# Fitting a minibinder to a SnoaL-like polyketide cyclase

Our target is a SnoaL-like polyketide cyclase from Actinomycetes. Its site is a stretch of beta strands with neighbouring loops.

Target sequence: MRHAETHLKLHQLFNERRFDDMDAYVGEQYAYIDHARGITMHSLDEFKDWMREWSTAFSDARVLGESFVEGEHVSVAYFHGRGENDGPMGSLPATRRQMDIPFCETLRYDQQGRVIGGEVYYDQLGILTQLGHIESSKLTGAS

Starting minibinder, 63 residues: SMNLSPKAREFALIFLRVNRGQPAARPLIREVLGDIFGLSEEDQRAIMREAGYTEAEIDAVLS

Here is the predicted structure of the unmutated complex.
């Protein structure tokens, strides 16, 4: 699974904070969407800044437990993002609490197998709940 | 209930649960279930029900 191997490698580079080594896997155009925050990134450099936001909020942030499927021009990853909130997350102060939530990420590929974009889906409310910034809806009995 | 291996079925259920309630994920759900896994519409509906989707949610995905 050639695309899944590239996808896994990019996750490994994130875990190692080797963001500039990602350039070798990316085509001339790169667009990435964080659907949980409603943010569109229009370049690899903007995507690297987005990754740095995660590693700022969670200096030990790691992607782990990956499972992949792929099509001809797409790979889809399910994985967990985990870390201790030891830095600011936007305007929210550090809480010293743990985050561990599932993510779904799609990468898309050109005919040469270079990444030309991607998208990510996750439960932002779940993160804020784990960090204690909001009260868990499960405890309120909301359905 | 469909032509998925146990591992592919496990992936599909987890994938669907992560993406539940996210309208922006609907085209991706169609691509994964329809194109990547090759499921019939009947089987797409069945696995979404198993993942906890309501009929309204399923209709929205497949519309």

The target's strands offer largely nonpolar side chains, including V69, V76, Y78, P102, C104 and Y121, along with charged E70 and R108. Its loops supply H35, A36 and Y122. The binder meets this surface with two helices.

Every structure and outcome here is a computed prediction, and none comes from an experiment. Each candidate makes one swap in the template, the best binder so far, and replaces it only by doing better.

## L28->F

Binder L28, in helix 2, rests on target T106 and Y121. L28->F would impair recognition of the target. True?

True, predicted recognition is impaired. The candidate has no reliable placement, so its contacts are unknown. Perhaps the rigid ring fits poorly in leucine's space.

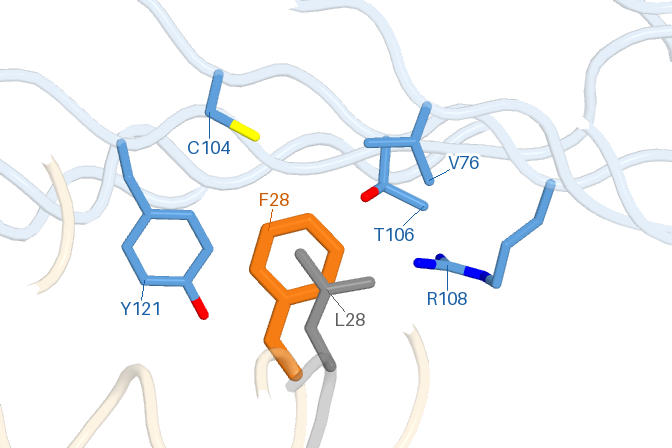
L28->F, with the old side chain gray, the new one orange, and target residues including T106 and Y121 blue. The close-ups each come from a single predicted structure, whose polar contacts are dashed; a bond that most other predictions lack is treated as absent in the text.

## A24->V

Binder A24, in helix 2, touches target H35. Is binding diminished with A24->V?

Yes, predicted binding is diminished, and no clear arrangement emerges. Valine branches close to the backbone and may suit the helix less well than alanine.

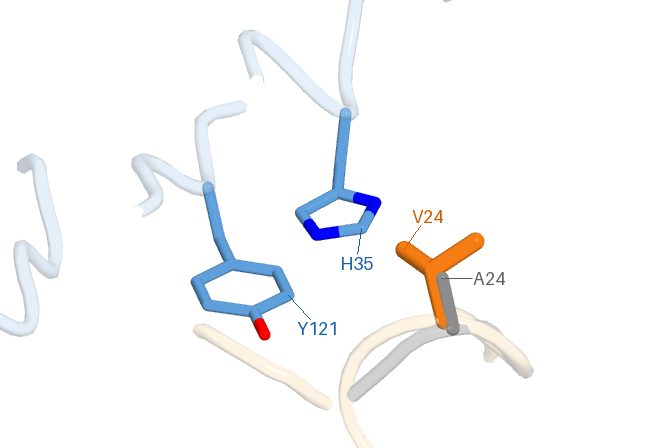
A24->V overlaid on the template, with target H35 and Y121.

## A25->L

Next along, binder A25 lies against target Y121. May I ask whether A25->L reduces the binder's hold?

It does reduce the modelled hold, leaving the binder's position uncertain. There may be little room for a larger side chain beside that tyrosine.

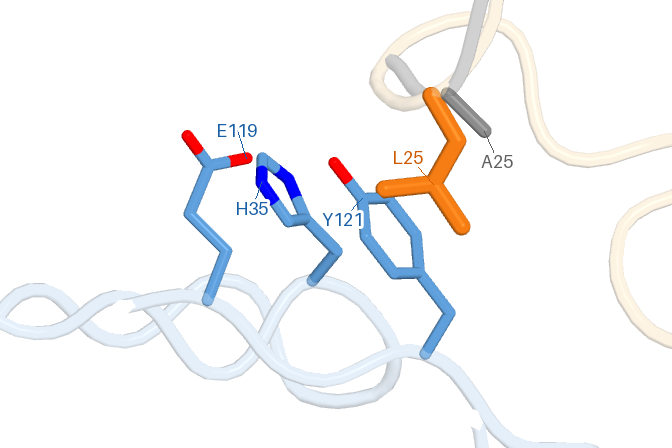
A25->L overlaid on the template, with target H35, E119 and Y121.

## F11->V

Binder F11, in helix 1, spans target S67, F68, V69 and V76. Suppose we drop F11->V. Would we miss a better binder?

No, predicted binding declines. We have no dependable structure, but valine probably cannot cover the surface that the ring does.

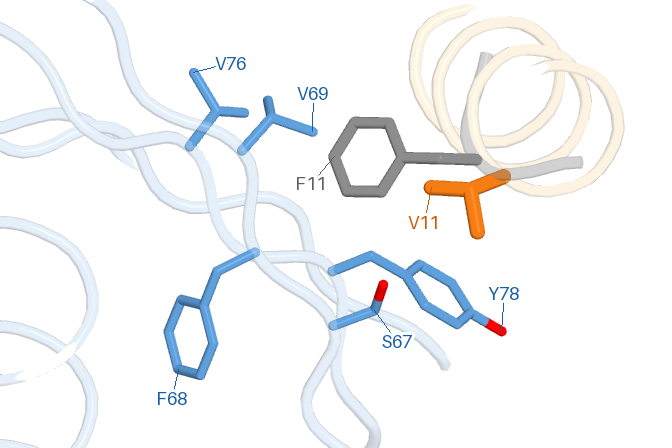
F11->V overlaid on the template, with target S67, F68, V69 and V76.

## V18->P

Binder V18, in helix 1, meets target Y78 and P102. V18->P would impair recognition. True?

True in the prediction, which settles on no convincing complex. Proline lacks the backbone hydrogen that helps hold a helix together, so it may distort this one.

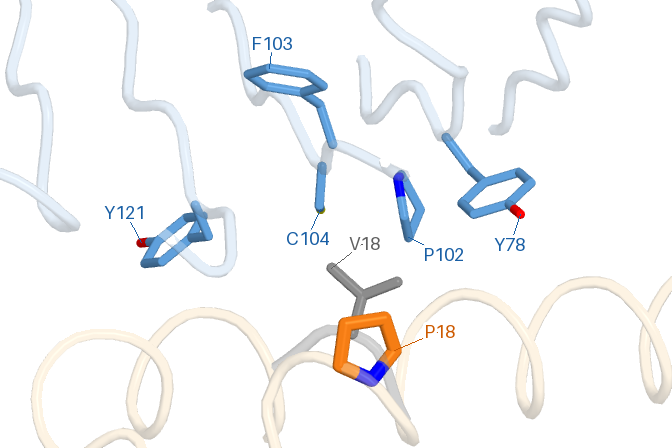
V18->P overlaid on the template, with target Y78 and P102.

## I36->N

Binder I36, in helix 2, leans on target E70. Is binding diminished with I36->N?

Yes, computed binding falls, and the docking is unresolved. Polar asparagine plausibly gives up useful nonpolar packing.

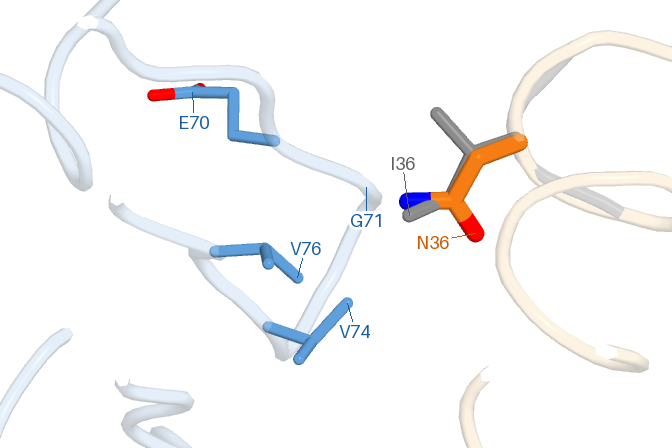
I36->N overlaid on the template, with target E70, G71 and V74.

## V18->Y

Back to binder V18, against target Y78 and P102. Does V18->Y, do you think, reduce the hold?

Yes, the expected hold is reduced. The new contacts are uncertain, though tyrosine may be too bulky to fit between helix and strands.

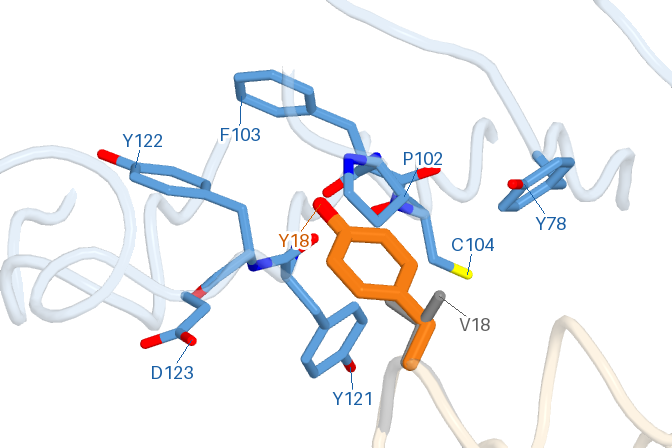
V18->Y overlaid on the template, with target Y78, P102 and Y121.

## L28->P

Consider binder L28 again, on target T106 and Y121. Would skipping L28->P cost us a better binder?

No, modelled binding declines, with no trustworthy placement. Proline probably disturbs helix 2 while also removing leucine's packing.

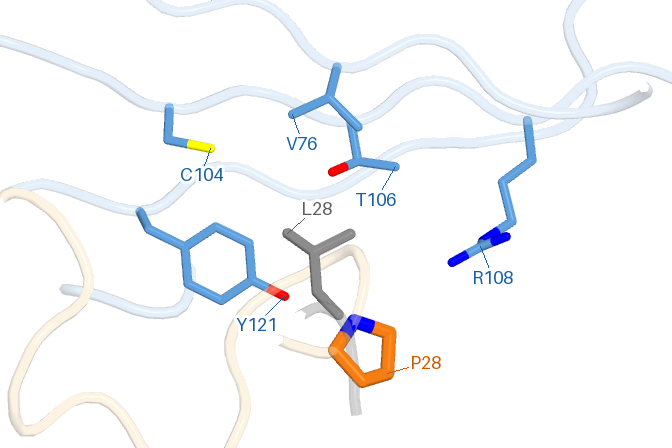
L28->P overlaid on the template, with target T106 and Y121.

## F15->K

Binder F15, in helix 1, covers target V76 and C104. F15->K would impair recognition. Is that so?

It is: predicted recognition suffers, and the bound arrangement is unclear. Burying a charge against these nonpolar residues is likely costly.

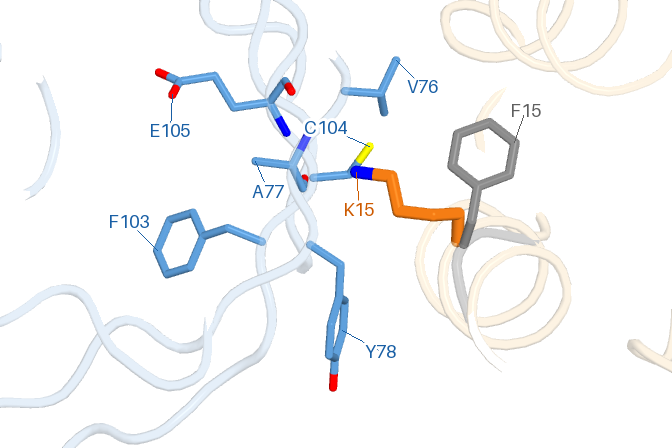
F15->K overlaid on the template, with target V76 and C104.

## E31->Y

Binder E31, in helix 2, forms a salt bridge with target R108. Is binding diminished with E31->Y?

Yes, it is predicted to weaken. No reliable complex shows why, but neutral tyrosine cannot keep the charge pair, a plausible cause.

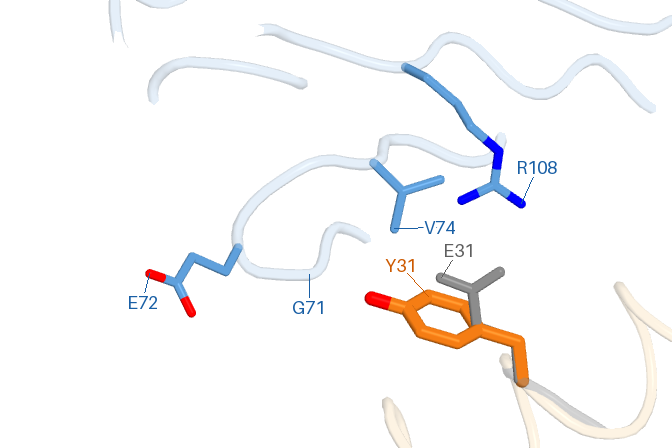
E31->Y overlaid on the template, with target V74 and R108.

## Q22->I

Binder Q22, in the loop between the helices, only grazes target Y121 and Y122. Might I ask whether Q22->I loosens the hold?

Yes, the computed hold is looser and the placement doubtful. Isoleucine may restrict the loop without reaching anything useful.

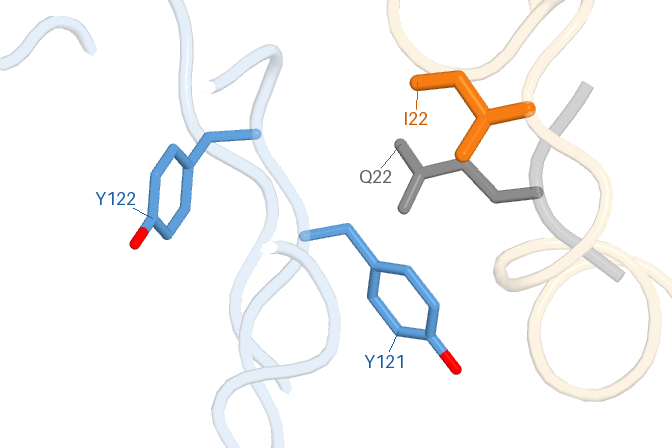
Q22->I beside target Y121 and Y122.

## Q22->Y

Binder Q22 therefore still just brushes target Y121 and Y122. If we leave out Q22->Y, do we miss a better binder?

Yes, keep it: predicted binding improves, and this becomes the template. Y22 nestles against target H35, A36, Y121 and Y122, and hydrogen bonds to the backbone of Y122. The ring and its hydroxyl plausibly anchor the loop.

Elsewhere, binder A24 loses target H35 but gains a backbone hydrogen bond to target Y121, while binder V18 leaves target Y78.

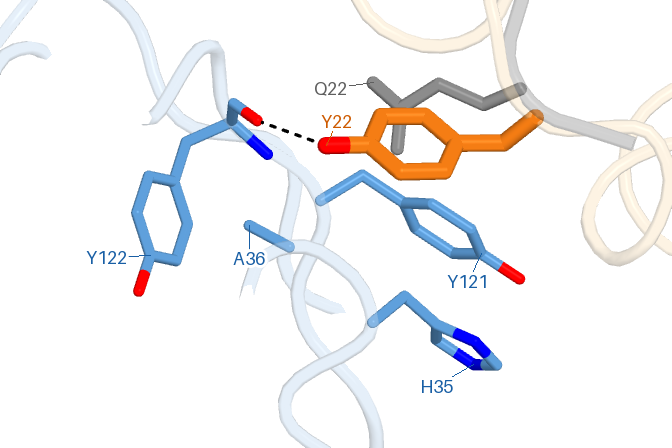
Q22->Y among target H35, A36, Y121 and Y122.

## N19->L

Binder N19, in helix 1, sits against target C104 and Y121. N19->L would impair recognition. True?

Not true; predicted recognition improves greatly, and L19 joins Y22 in the template. Leucine touches the same partners, and the hydrogen bond from binder A24 to target Y121 disappears. So why the gain? Probably because burying a polar amide costs its bonds to water, whereas burying leucine is favorable.

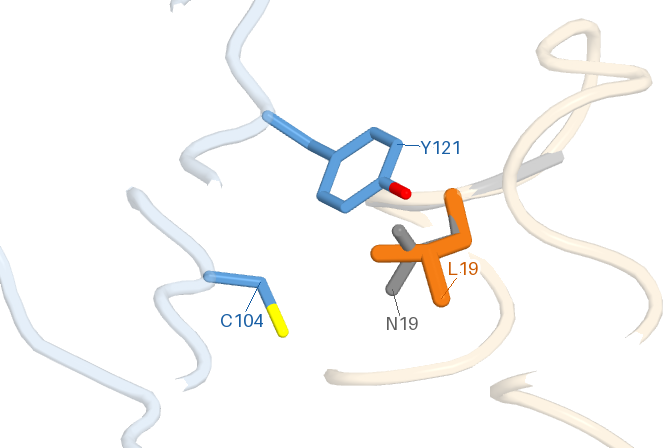
N19->L beside target C104 and Y121.

## Y22->W

Binder Y22 now contacts target H35, A36 and Y121 and bonds to the backbone of target Y122. Is binding diminished with Y22->W?

Yes, modelled binding is diminished. Tryptophan keeps the packing partners but loses the hydrogen bond, suggesting that the hydroxyl matters.

Other contacts shift too. Binder V18 trades target Y121 for Y78, binder F11 loses target A77 and Y78, and binder A24 regains its bond to target Y121.

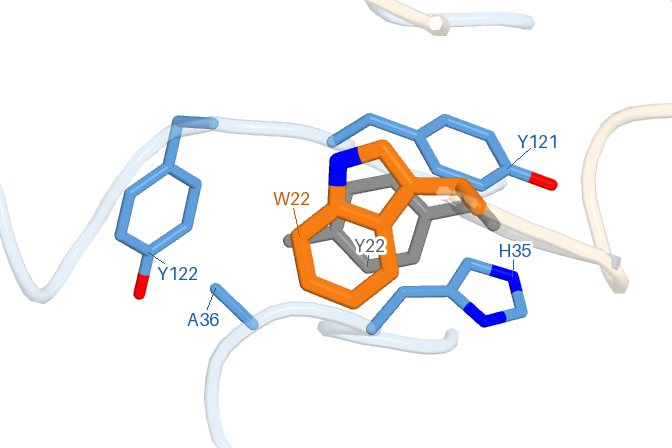
Y22->W among target H35, A36, Y121 and Y122.

## I36->Y

In this template, binder I36 lies over target V69, E70 and G71. Would you say I36->Y reduces the hold?

Yes, the predicted hold drops sharply. Tyrosine keeps target E70 and G71 but exchanges V69 for V74, and binder E31 loses its salt bridge to target R108. The larger ring may shift helix 2 enough to separate that pair.

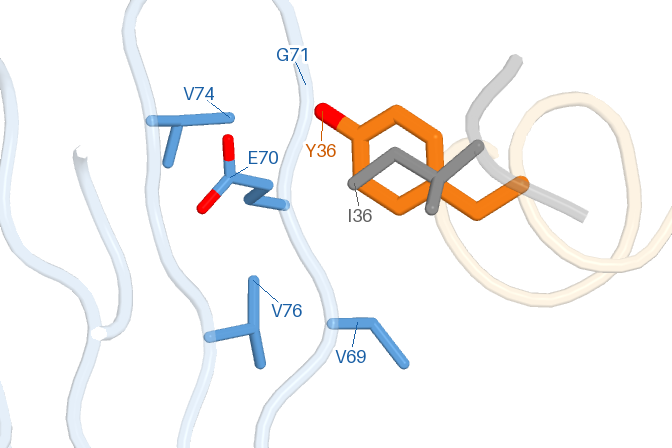
I36->Y beside target V69, E70, G71 and V74.

## Y22->L

Return to binder Y22, packed against target H35, A36 and Y121 and bonded to the backbone of Y122. Would discarding Y22->L lose us a better binder?

No, computed binding declines. Leucine merely skims target Y121, apparently lacking tyrosine's reach as well as its hydroxyl.

Binder A24 picks up target H35 and binder L28 picks up target Y121, but binder F11 loses target A77 and binder V18 loses target C104 and Y121.

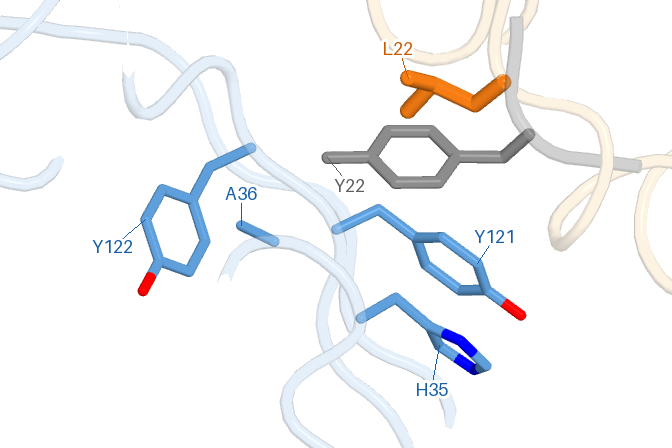
Y22->L with target H35, A36, Y121 and Y122.

## L19->D

Binder L19 presses on target C104 and Y121. L19->D would impair recognition. True?

True, predicted recognition is severely impaired, and no credible complex emerges. Leucine beats both asparagine and aspartate here, which suggests that this patch favors a nonpolar partner.

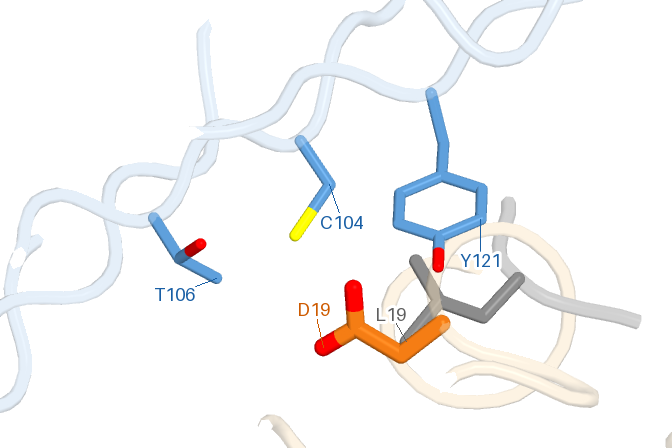
L19->D beside target C104, T106 and Y121.

## E31->D

Binder E31 still pairs with target R108, and E31->D keeps the negative charge. Is binding diminished?

Yes, expected binding is greatly diminished. Aspartate makes no lasting contact with the target, although binder V18 gains target F103. Being one carbon shorter probably leaves the charge out of reach of the arginine.

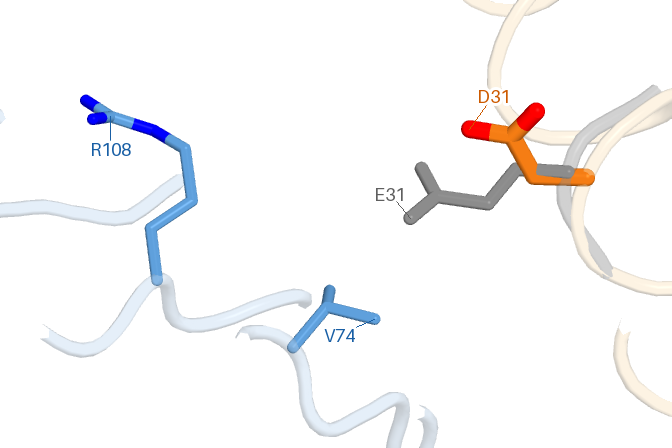
E31->D near target V74 and R108.

## I14->K

Binder I14, in helix 1, touches target Y78. May I ask whether I14->K reduces the hold?

No, the predicted hold becomes firmer, and K14 enters the template. Lysine still lies against target Y78, and binder V18 regains that residue. Lysine's carbon chain may pack on the ring while its charge stays in water, though the contacts alone do not settle the cause.

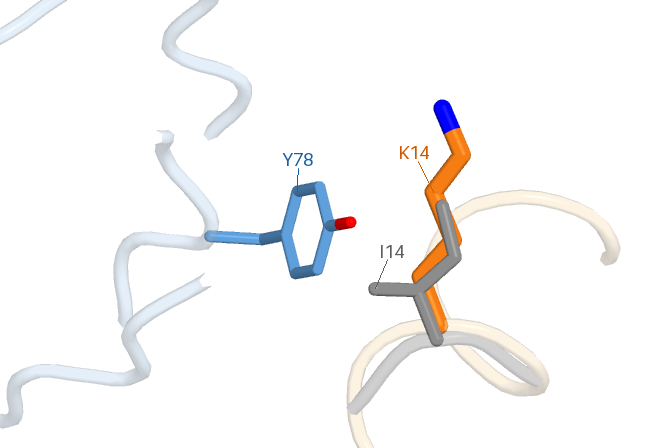
I14->K beside target Y78.

## Q22->Y, N19->L and I14->K together

The best design carries these three swaps. It is predicted to bind far better than the starting minibinder, with a confidently modelled interface.

Final sequence: SMNLSPKAREFALKFLRVLRGYPAARPLIREVLGDIFGLSEEDQRAIMREAGYTEAEIDAVLS

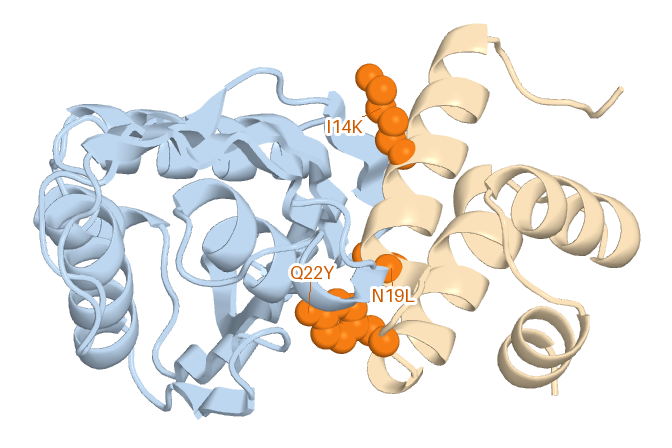
The final complex, with the target pale blue, the binder pale orange, and binder K14, L19 and Y22 as orange spheres.

What, then, does this target want? Along binder helix 1, the predictions favor a nonpolar face: phenylalanines at 11 and 15 around target V76, compact valine at 18, and leucine at 19 against target C104 and Y121. Lysine suits binder position 14, beside target Y78. In the binder's loop they favor tyrosine at 22, which combines ring packing with a hydrogen bond to the backbone of target Y122.

Along binder helix 2, they favor small alanines at 24 and 25, leucine at 28, isoleucine at 36, and glutamate at 31, long enough to reach target R108. They argue against proline at binder positions 18 and 28, lysine at 15, aspartate at 19, bulky rings at 18, 28 and 36, and swaps that break the salt bridge.